Scientist: The target is an AraC-like DNA-binding protein: MKQSISLNAARAFIEAHFDEPVTLAQLAALSALSVSRFATVFRQQYGSSPYRYLCGLRIQRAQTLLLEGMPGSVVATEVGFFDQSHFGRHFKRCCGMTPSMFIARAGANAEKQGGAGQATAPRSASAITSSC

The starting minibinder is: SEKEMLLNFQEMAVAAISDLIAEMEEKGVINEELAKRFEKFFEEYEEVENNLDKFSVEELKQILWDLDELMDDIYDYLEEQAKLQ

Here is the predicted structure of the unmutated complex.
């Protein structure tokens, strides 16, 4: 590699703004690259396109919100997907299951710890989400 | 605006699929049918970008849905090809 290209500013921008509109032009400008070169270099460095990286962060946040009880229709737009259908497609691709199954799986784990006085234990579901 | 947000999603999806098509070529497993489907979406993206006001939000949502469907099909294809090694 003749010259190391830092994508840290673009990655930090994605991590800070994933729930808002993010454009390839913004990210490329932060890296002083053309849009085409940015996408290629980003994939080479991080193993995924900026699109998939962004969607992954949105899904990670969505998992937390779902476990806190936010309805899926609200979660979708809250984390930056256009609507519930768009969200559901990406959630299933990322997590291997639908949002409803994800919530049900987390509830089943809480039931195994204790039937009476069901305490919310959202932290027990973190091991499941970390597999993404 | 809502249309500009949808166009941004479309642009990002098109870029990601373009990279996946390049991966298929690099691995020697190009799929002509998938590549032809992408060509139509790329032409459509150029038309949308140049004529955004002519497209309804509903049309833009459908385009994005179809792009995401193509992306899923390409990932499934690549995963299947990896098993044949």
């Amino acid at each position: 590699m003749k010259q190391s290209i830092s994508l840290n500013a673009a990655r930090a921008f994605i991590e800070a703004h994933f729930d808002e509109p993010v454009t390839l032009a913004q990210l490329a400008a932060l890296s002083a690259l053309s849009v085409s070169r940015f996408a290629t270099v980003f994939r080479q460095q991080y193993g995924s396109s900026p699109y998939r990286y962004l969607c992954g962060l949105r899904i990670q946040r969505a998992q937390t919100l779902l476990l806190e009880g936010m309805p899926g229709s609200v979660v979708a737009t809250e984390v930056g997907f256009f609507d519930q259908s768009h969200f559901g497609r990406h959630f299933k691709r990322c997590c291997g299951m639908t949002p409803s199954m994800f919530i049900a799986r987390a509830g089943a784990n809480a039931e195994k710890q204790g039937g009476a006085g069901q305490a919310t234990a959202p932290r027990s579901a973190s091991a499941i989400t970390s597999s993404c | 605006s809502e249309k500009e947000m949808l166009l941004n999603f479309q642009e990002m999806a098109v870029a990601a699929i373009s990279d996946l098509i390049a991966e298929m070529e690099e691995k020697g497993v190009i799929n002509e049918e998938l590549a032809k489907r992408f060509e139509k979406f790329f032409e459509e993206y150029e038309e949308v970008e140049n004529n955004l006001d002519k497209f309804s939000v509903e049309e833009l949502k459908q385009i994005l849905w179809d792009l995401d469907e193509l992306m899923d099909d390409i990932y499934d294809y690549l995963e299947e090809q990896a098993k044949l090694q």

Colleague: All the structures and binding outcomes we discuss are computed, not measured.

Scientist: The first design makes E11->Y in binder helix 1, where the glutamate only grazes target L24. What happens?

Colleague: It is far less likely to bind, by the model, than the start, which remains the incumbent. No reliable binding pose emerges, and the glutamate's slight contact doesn't explain so large an effect.

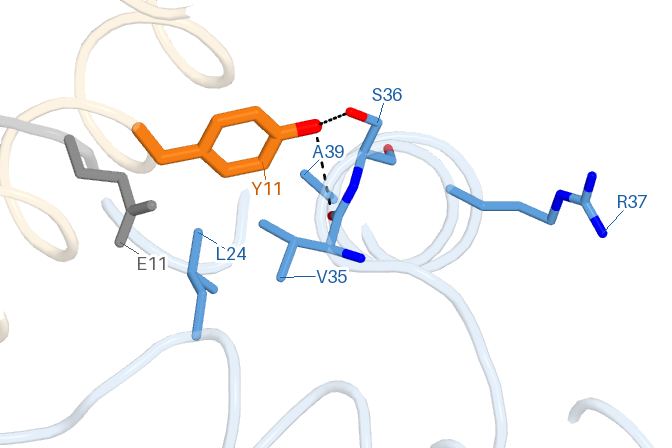
Binder E11->Y near target L24, V35 and A39, with the old side chain gray, the new one orange and target residues blue. Each close-up shows one of several predicted models, with close polar atoms joined by dashes; a bond that most other predictions lack is treated as absent in the text.

Scientist: What about Y75->E in helix 3? The tyrosine rests against target R52 and hydrogen-bonds to it.

Colleague: The modelled interface improves greatly, and this becomes the incumbent. The glutamate forms salt bridges with target R52 and R93, and binder D72 gains one with R52. A negative charge probably suits these neighboring arginines better than a neutral ring does.

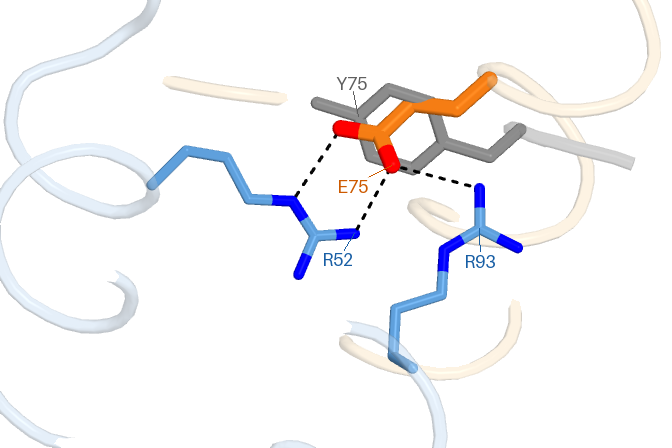
Binder Y75->E with target R52 and R93.

Scientist: Keeping that, take K61->Y, W65->Q and M71->K together in helix 3. The lysine touches target F82 and pairs with D83, the tryptophan meets target S85 and R89, and the methionine lies against target Y51 and R52.

Colleague: That is a much poorer predicted binder, so the incumbent stays. It has no dependable placement on the target. A lysine beside target R52 could be repelled, but this design alone cannot separate the three substitutions.

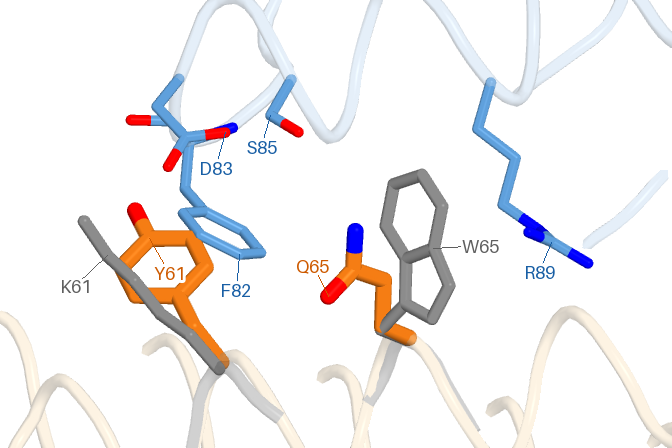
Binder K61->Y and W65->Q, laid onto the earlier pose, with target F82, D83, S85 and R89.

Scientist: Binder D72, also in helix 3, has salt bridges to target R52, R89 and R93. How does D72->F fare?

Colleague: It is a better predicted binder and takes over as incumbent. The ring lies against all three arginines and target H90, with a backbone hydrogen bond to R93. Arginine offers a flat guanidinium group and a hydrocarbon stem as well as a charge, and covering those surfaces seems to outweigh the lost salt bridges.

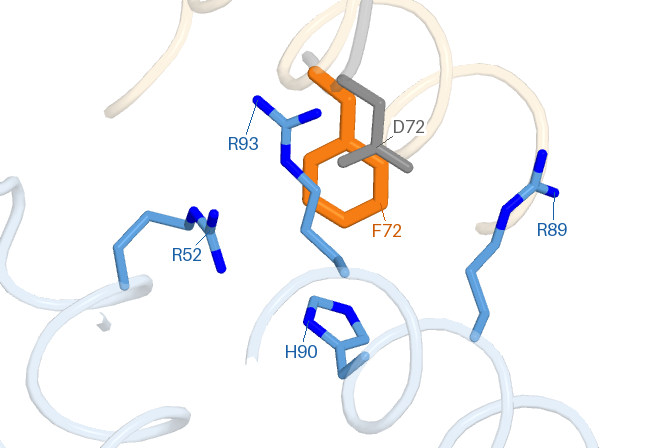
Binder D72->F among target R52, R89, H90 and R93.

Scientist: From there, suppose we combine L6->I, M71->R and F72->L. The helix 1 leucine touches target F82, the methionine meets target Y51 and R52, and the phenylalanine has the contacts you just described.

Colleague: The design is much less likely to bind, by the model, and is dropped. No convincing complex is predicted. Losing the ring or adding positive charge near target R52 might be responsible, though no substitution is isolated.

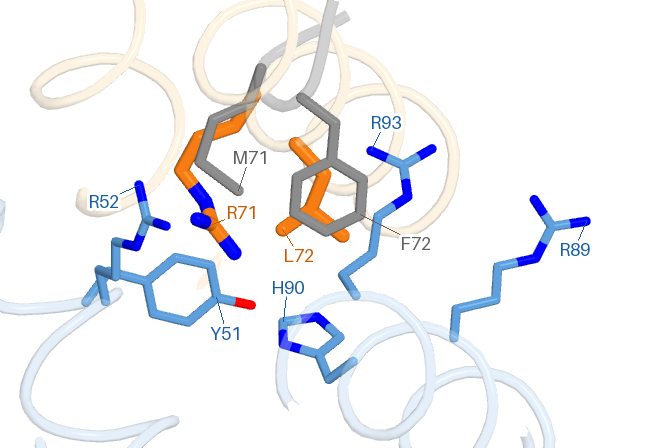
Binder F72->L and M71->R with target Y51, R52, R89, H90 and R93.

Scientist: And A15->V in helix 1? The alanine just brushes target L24 and A39.

Colleague: The modelled interface is about as good as before, and the incumbent stands. Valine reaches target L24 and V35, and binder M12 adds contacts with target V22 and T23. The extra packing brings no evident advantage.

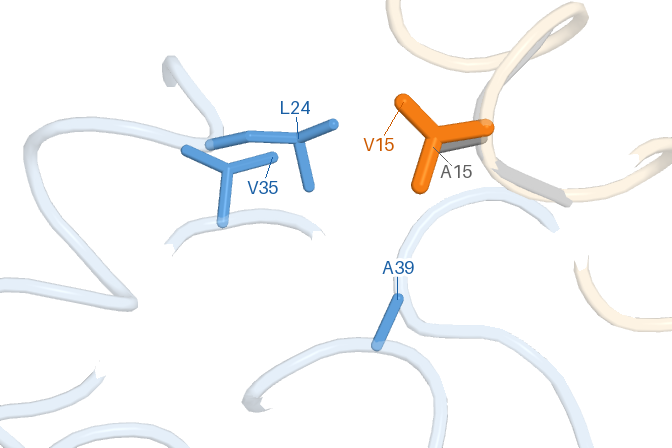
Binder A15->V beside target L24, V35 and A39.

Scientist: Binder V57 in helix 3 makes only glancing contact with target F82. What does V57->I do?

Colleague: Predicted binding is essentially unchanged, so valine stays. Isoleucine has no consistent target contact, and binder D19 loses its hydrogen bond to target T40. The position is probably too peripheral for one more carbon to matter.

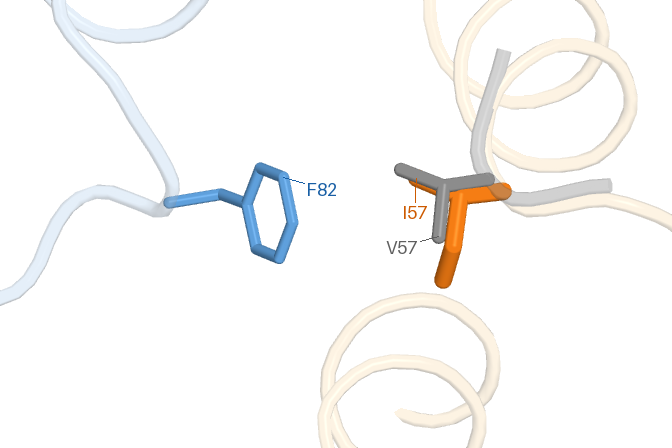
Binder V57->I with target F82.

Scientist: How about W65->H in helix 3, where the tryptophan now leans on target R89?

Colleague: It is about equally likely to bind, by the model, and is not adopted. Histidine keeps that contact, and binder D68 gains a salt bridge to the same arginine. The full bulk of tryptophan appears unnecessary.

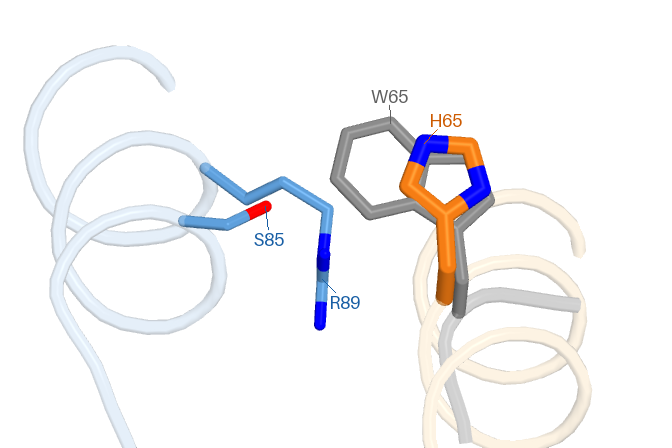
Binder W65->H near target S85 and R89.

Scientist: Binder D68, a helical turn along, sits against target Y51 and H90 and hydrogen-bonds to both. What follows from D68->T?

Colleague: The modelled interface deteriorates sharply, and aspartate is retained. Threonine still touches target H90 but makes neither hydrogen bond, and contacts along binder helix 1 rearrange. A single hydroxyl on a branched side chain probably cannot link the two target rings as the carboxylate does.

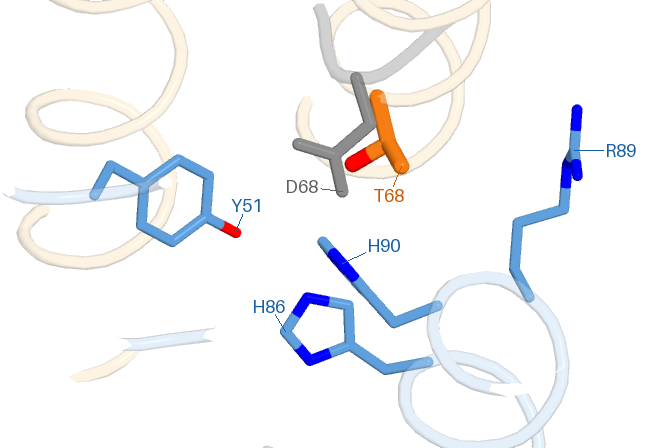
Binder D68->T with target Y51, H86, R89 and H90.

Scientist: In helix 1, binder M12 nestles among target L24, Y51 and L54. What about M12->V?

Colleague: That gives a far poorer predicted binder, so methionine stays. Valine reaches only target Y51, and binder N8 loses both its hydrogen bond to the target V22 backbone and its contact with T23. This hydrophobic patch seems to need a longer side chain, which may also keep its neighbors seated.

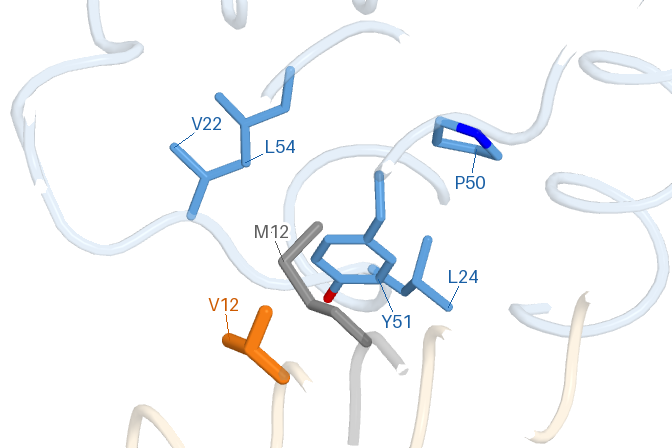
Binder M12->V among target V22, L24, Y51 and L54.

Scientist: Next door, binder A13 touches target Y51. What happens with A13->Y?

Colleague: By the model, binding becomes far less likely, and the incumbent holds. The tyrosine hydrogen-bonds to target Y51 and H86, but the binder shifts. Its E2 and L6 leave target F82, and its N8 loses the bond to target V22. The likely trouble is lack of room, with the large ring making its own contacts at the expense of others.

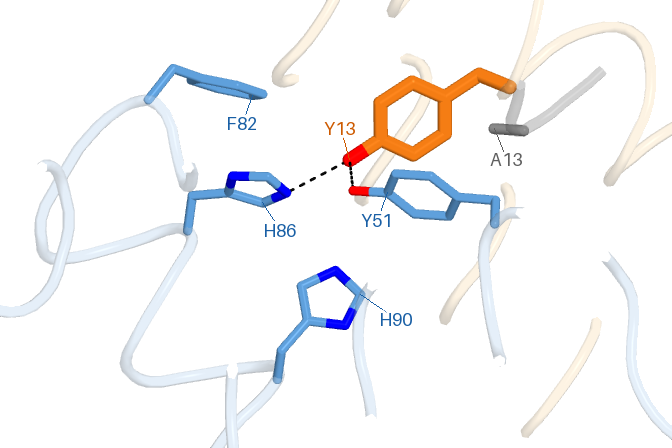
Binder A13->Y with target Y51, F82, H86 and H90.

Scientist: Consider F72->R by itself, replacing the helix 3 ring that lies against target R52, R89, H90 and R93.

Colleague: It is a much poorer predicted binder and is set aside. The prediction settles on no trustworthy pose. A positive charge among three target arginines would plausibly be repelled.

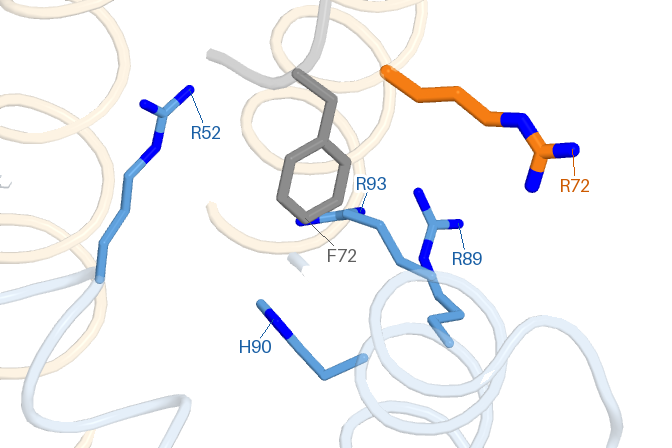
Binder F72->R with target R52, R89, H90 and R93.

Scientist: What does K61->Y do alone? That helix 3 lysine contacts target F82 and forms a salt bridge with D83.

Colleague: The modelled interface holds roughly level, and lysine stays. Tyrosine lies against target F82, D83 and H86, hydrogen-bonding to D83, S85 and the H86 backbone. These contacts may simply offset the lost salt bridge. This also suggests that the earlier triple containing K61->Y suffered from W65->Q, M71->K or the combination.

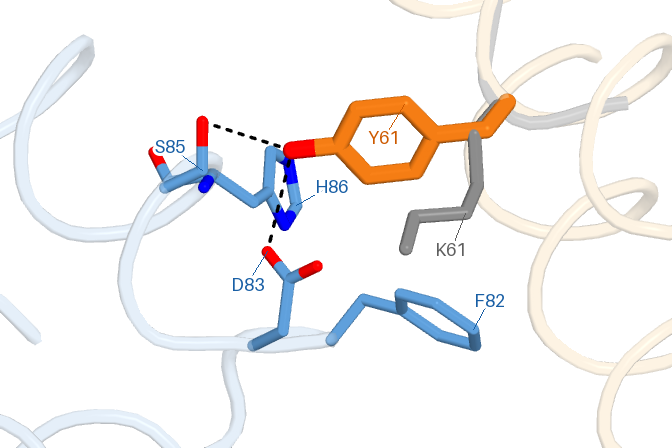
Binder K61->Y beside target F82, D83, S85 and H86.

Scientist: Back at binder F72, with its three target arginines and H90, how does F72->N compare?

Colleague: The modelled interface deteriorates greatly, leaving the incumbent in place. Asparagine hydrogen-bonds to target R52 and R93 but gives up R89 and H90, while binder D68 fits less closely against target Y51. Those polar bonds apparently cannot replace the ring's broad surface.

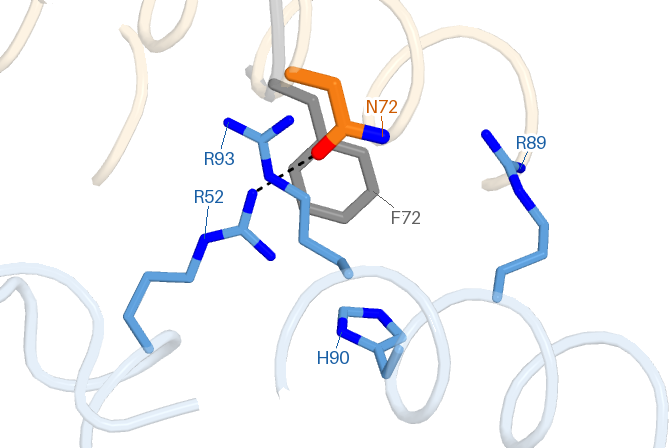
Binder F72->N among target R52, R89, H90 and R93.

Scientist: And F72->A, which puts a methyl group in place of that same ring?

Colleague: This design is far less likely to bind, by the model, so phenylalanine remains. Alanine touches only target R93. Farther off, binder N8 loses its bond to target V22, and binder F9 leaves target F81. Taken together, the variants suggest that this site prefers a large, flat, uncharged side chain.

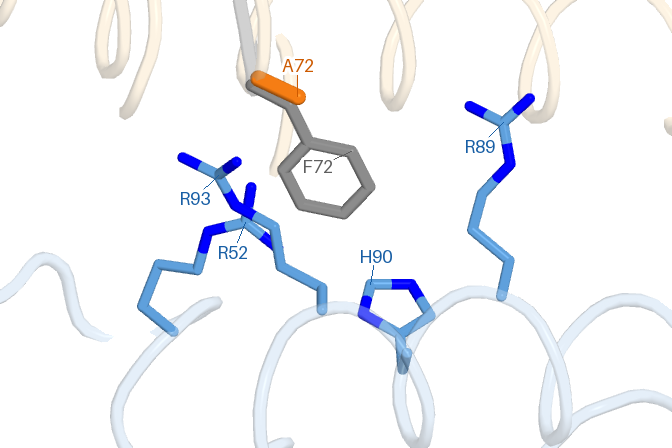
Binder F72->A with target R52, R89, H90 and R93.

Scientist: Binder E75 in helix 3 lies along target R52 and pairs with both R52 and R93. What about E75->M?

Colleague: It is a poorer predicted binder, and glutamate is kept. Methionine touches both arginines and target C132 but cannot form salt bridges. Binder D19 also loses its polar links to target T40 and R43. As the comparison with tyrosine suggests, charge probably matters more than packing here.

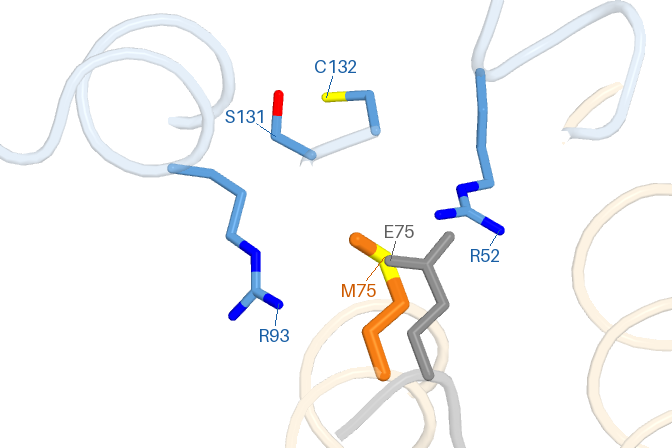
Binder E75->M near target R52, R93, S131 and C132.

Scientist: Take L6->D, E11->Q and D19->Y together in helix 1. The leucine contacts target F82, the glutamate skims target L24, and the aspartate hydrogen-bonds to target T40 and pairs with R43.

Colleague: The modelled interface deteriorates badly, and none is carried forward. Binder D6 has no stable contact, Q11 meets target P21, and Y19 lies against target L24, P50 and Y51 while bonding to the V22 backbone. Binder F9 loses target F81 and H86, and binder E2 loses F82. Helix 1 seems to sit differently, but the blame can't be assigned to one substitution.

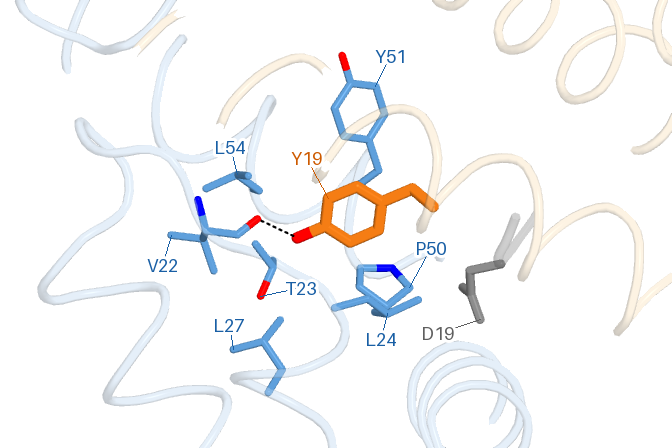
Binder D19->Y, with the old binder laid onto the new pose, near target V22, L24, P50 and Y51.

Scientist: What about A15->V, F41->L and W65->K together? The alanine lightly touches target L24 and A39, the phenylalanine in helix 2 has no regular target contact, and the tryptophan rests on target R89.

Colleague: This design is more likely to bind, by the model, and becomes the incumbent. Valine meets target L24 and V35, leucine stays off the interface, and lysine keeps the R89 contact. Binder D68 gains a salt bridge to target R89, binder V57 settles against target F82, and binder D19 trades packing against target R43 for T40. Since A15->V alone makes little difference, the gain presumably involves the other substitutions or the combination. The contacts don't say which.

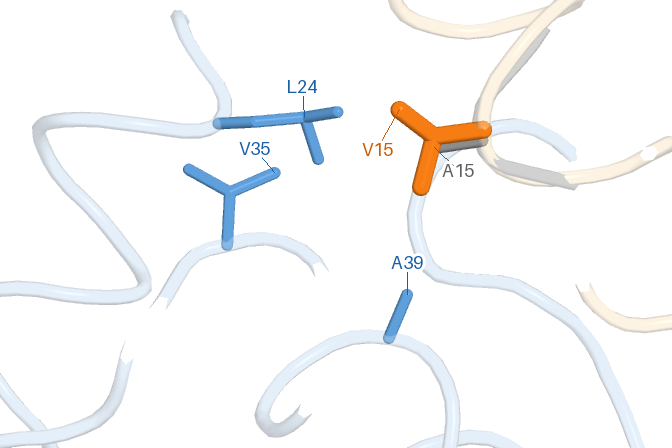
Binder A15->V with target L24, V35 and A39.

Scientist: Which design is best overall?

Colleague: That one, a far better predicted binder than the start, with a confidently modelled interface. It carries A15->V, F41->L, W65->K, D72->F and Y75->E.

Its sequence is: SEKEMLLNFQEMAVVAISDLIAEMEEKGVINEELAKRFEKLFEEYEEVENNLDKFSVEELKQILKDLDELMFDIEDYLEEQAKLQ

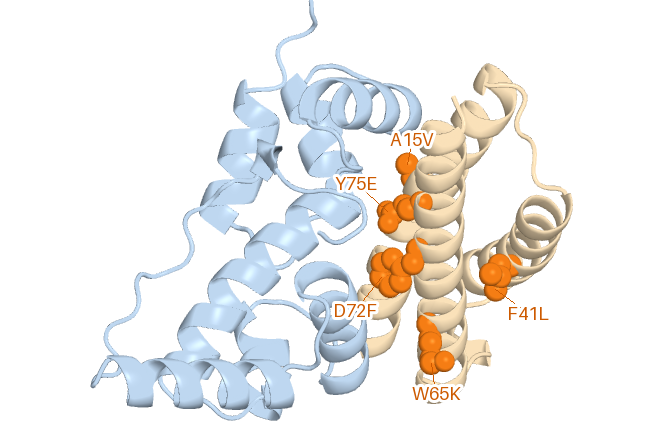
The final complex, with the target pale blue, the binder pale orange and side chains that differ from the start as orange spheres.

Scientist: So what does this target want from a binder?

Colleague: The predictions favor an interface carried by binder helices 1 and 3. On helix 1, they favor a long hydrophobic side chain at position 12 against target L24, Y51 and L54, and a small one at 13. Binder L6 and F9 cover target F82, and binder D19 links to target T40 and R43, though none of those three is varied alone.

On helix 3, they favor aspartate at 68 to hydrogen-bond with target Y51 and H90. The target's arginines call for two kinds of partner: an aromatic ring at binder position 72 to lie against them, and glutamate at 75 to pair with R52 and R93. Binder positions 15, 57, 61 and 65 tolerate the single substitutions tried.

The predictions argue against shortening 12, crowding 13, removing the carboxylate at 68 or 75, and putting a small or positive side chain at 72. Positive charge at 71 is also suspect, though it appears only in combinations. Added contacts are not enough in themselves, especially when they displace the rest of the modelled interface.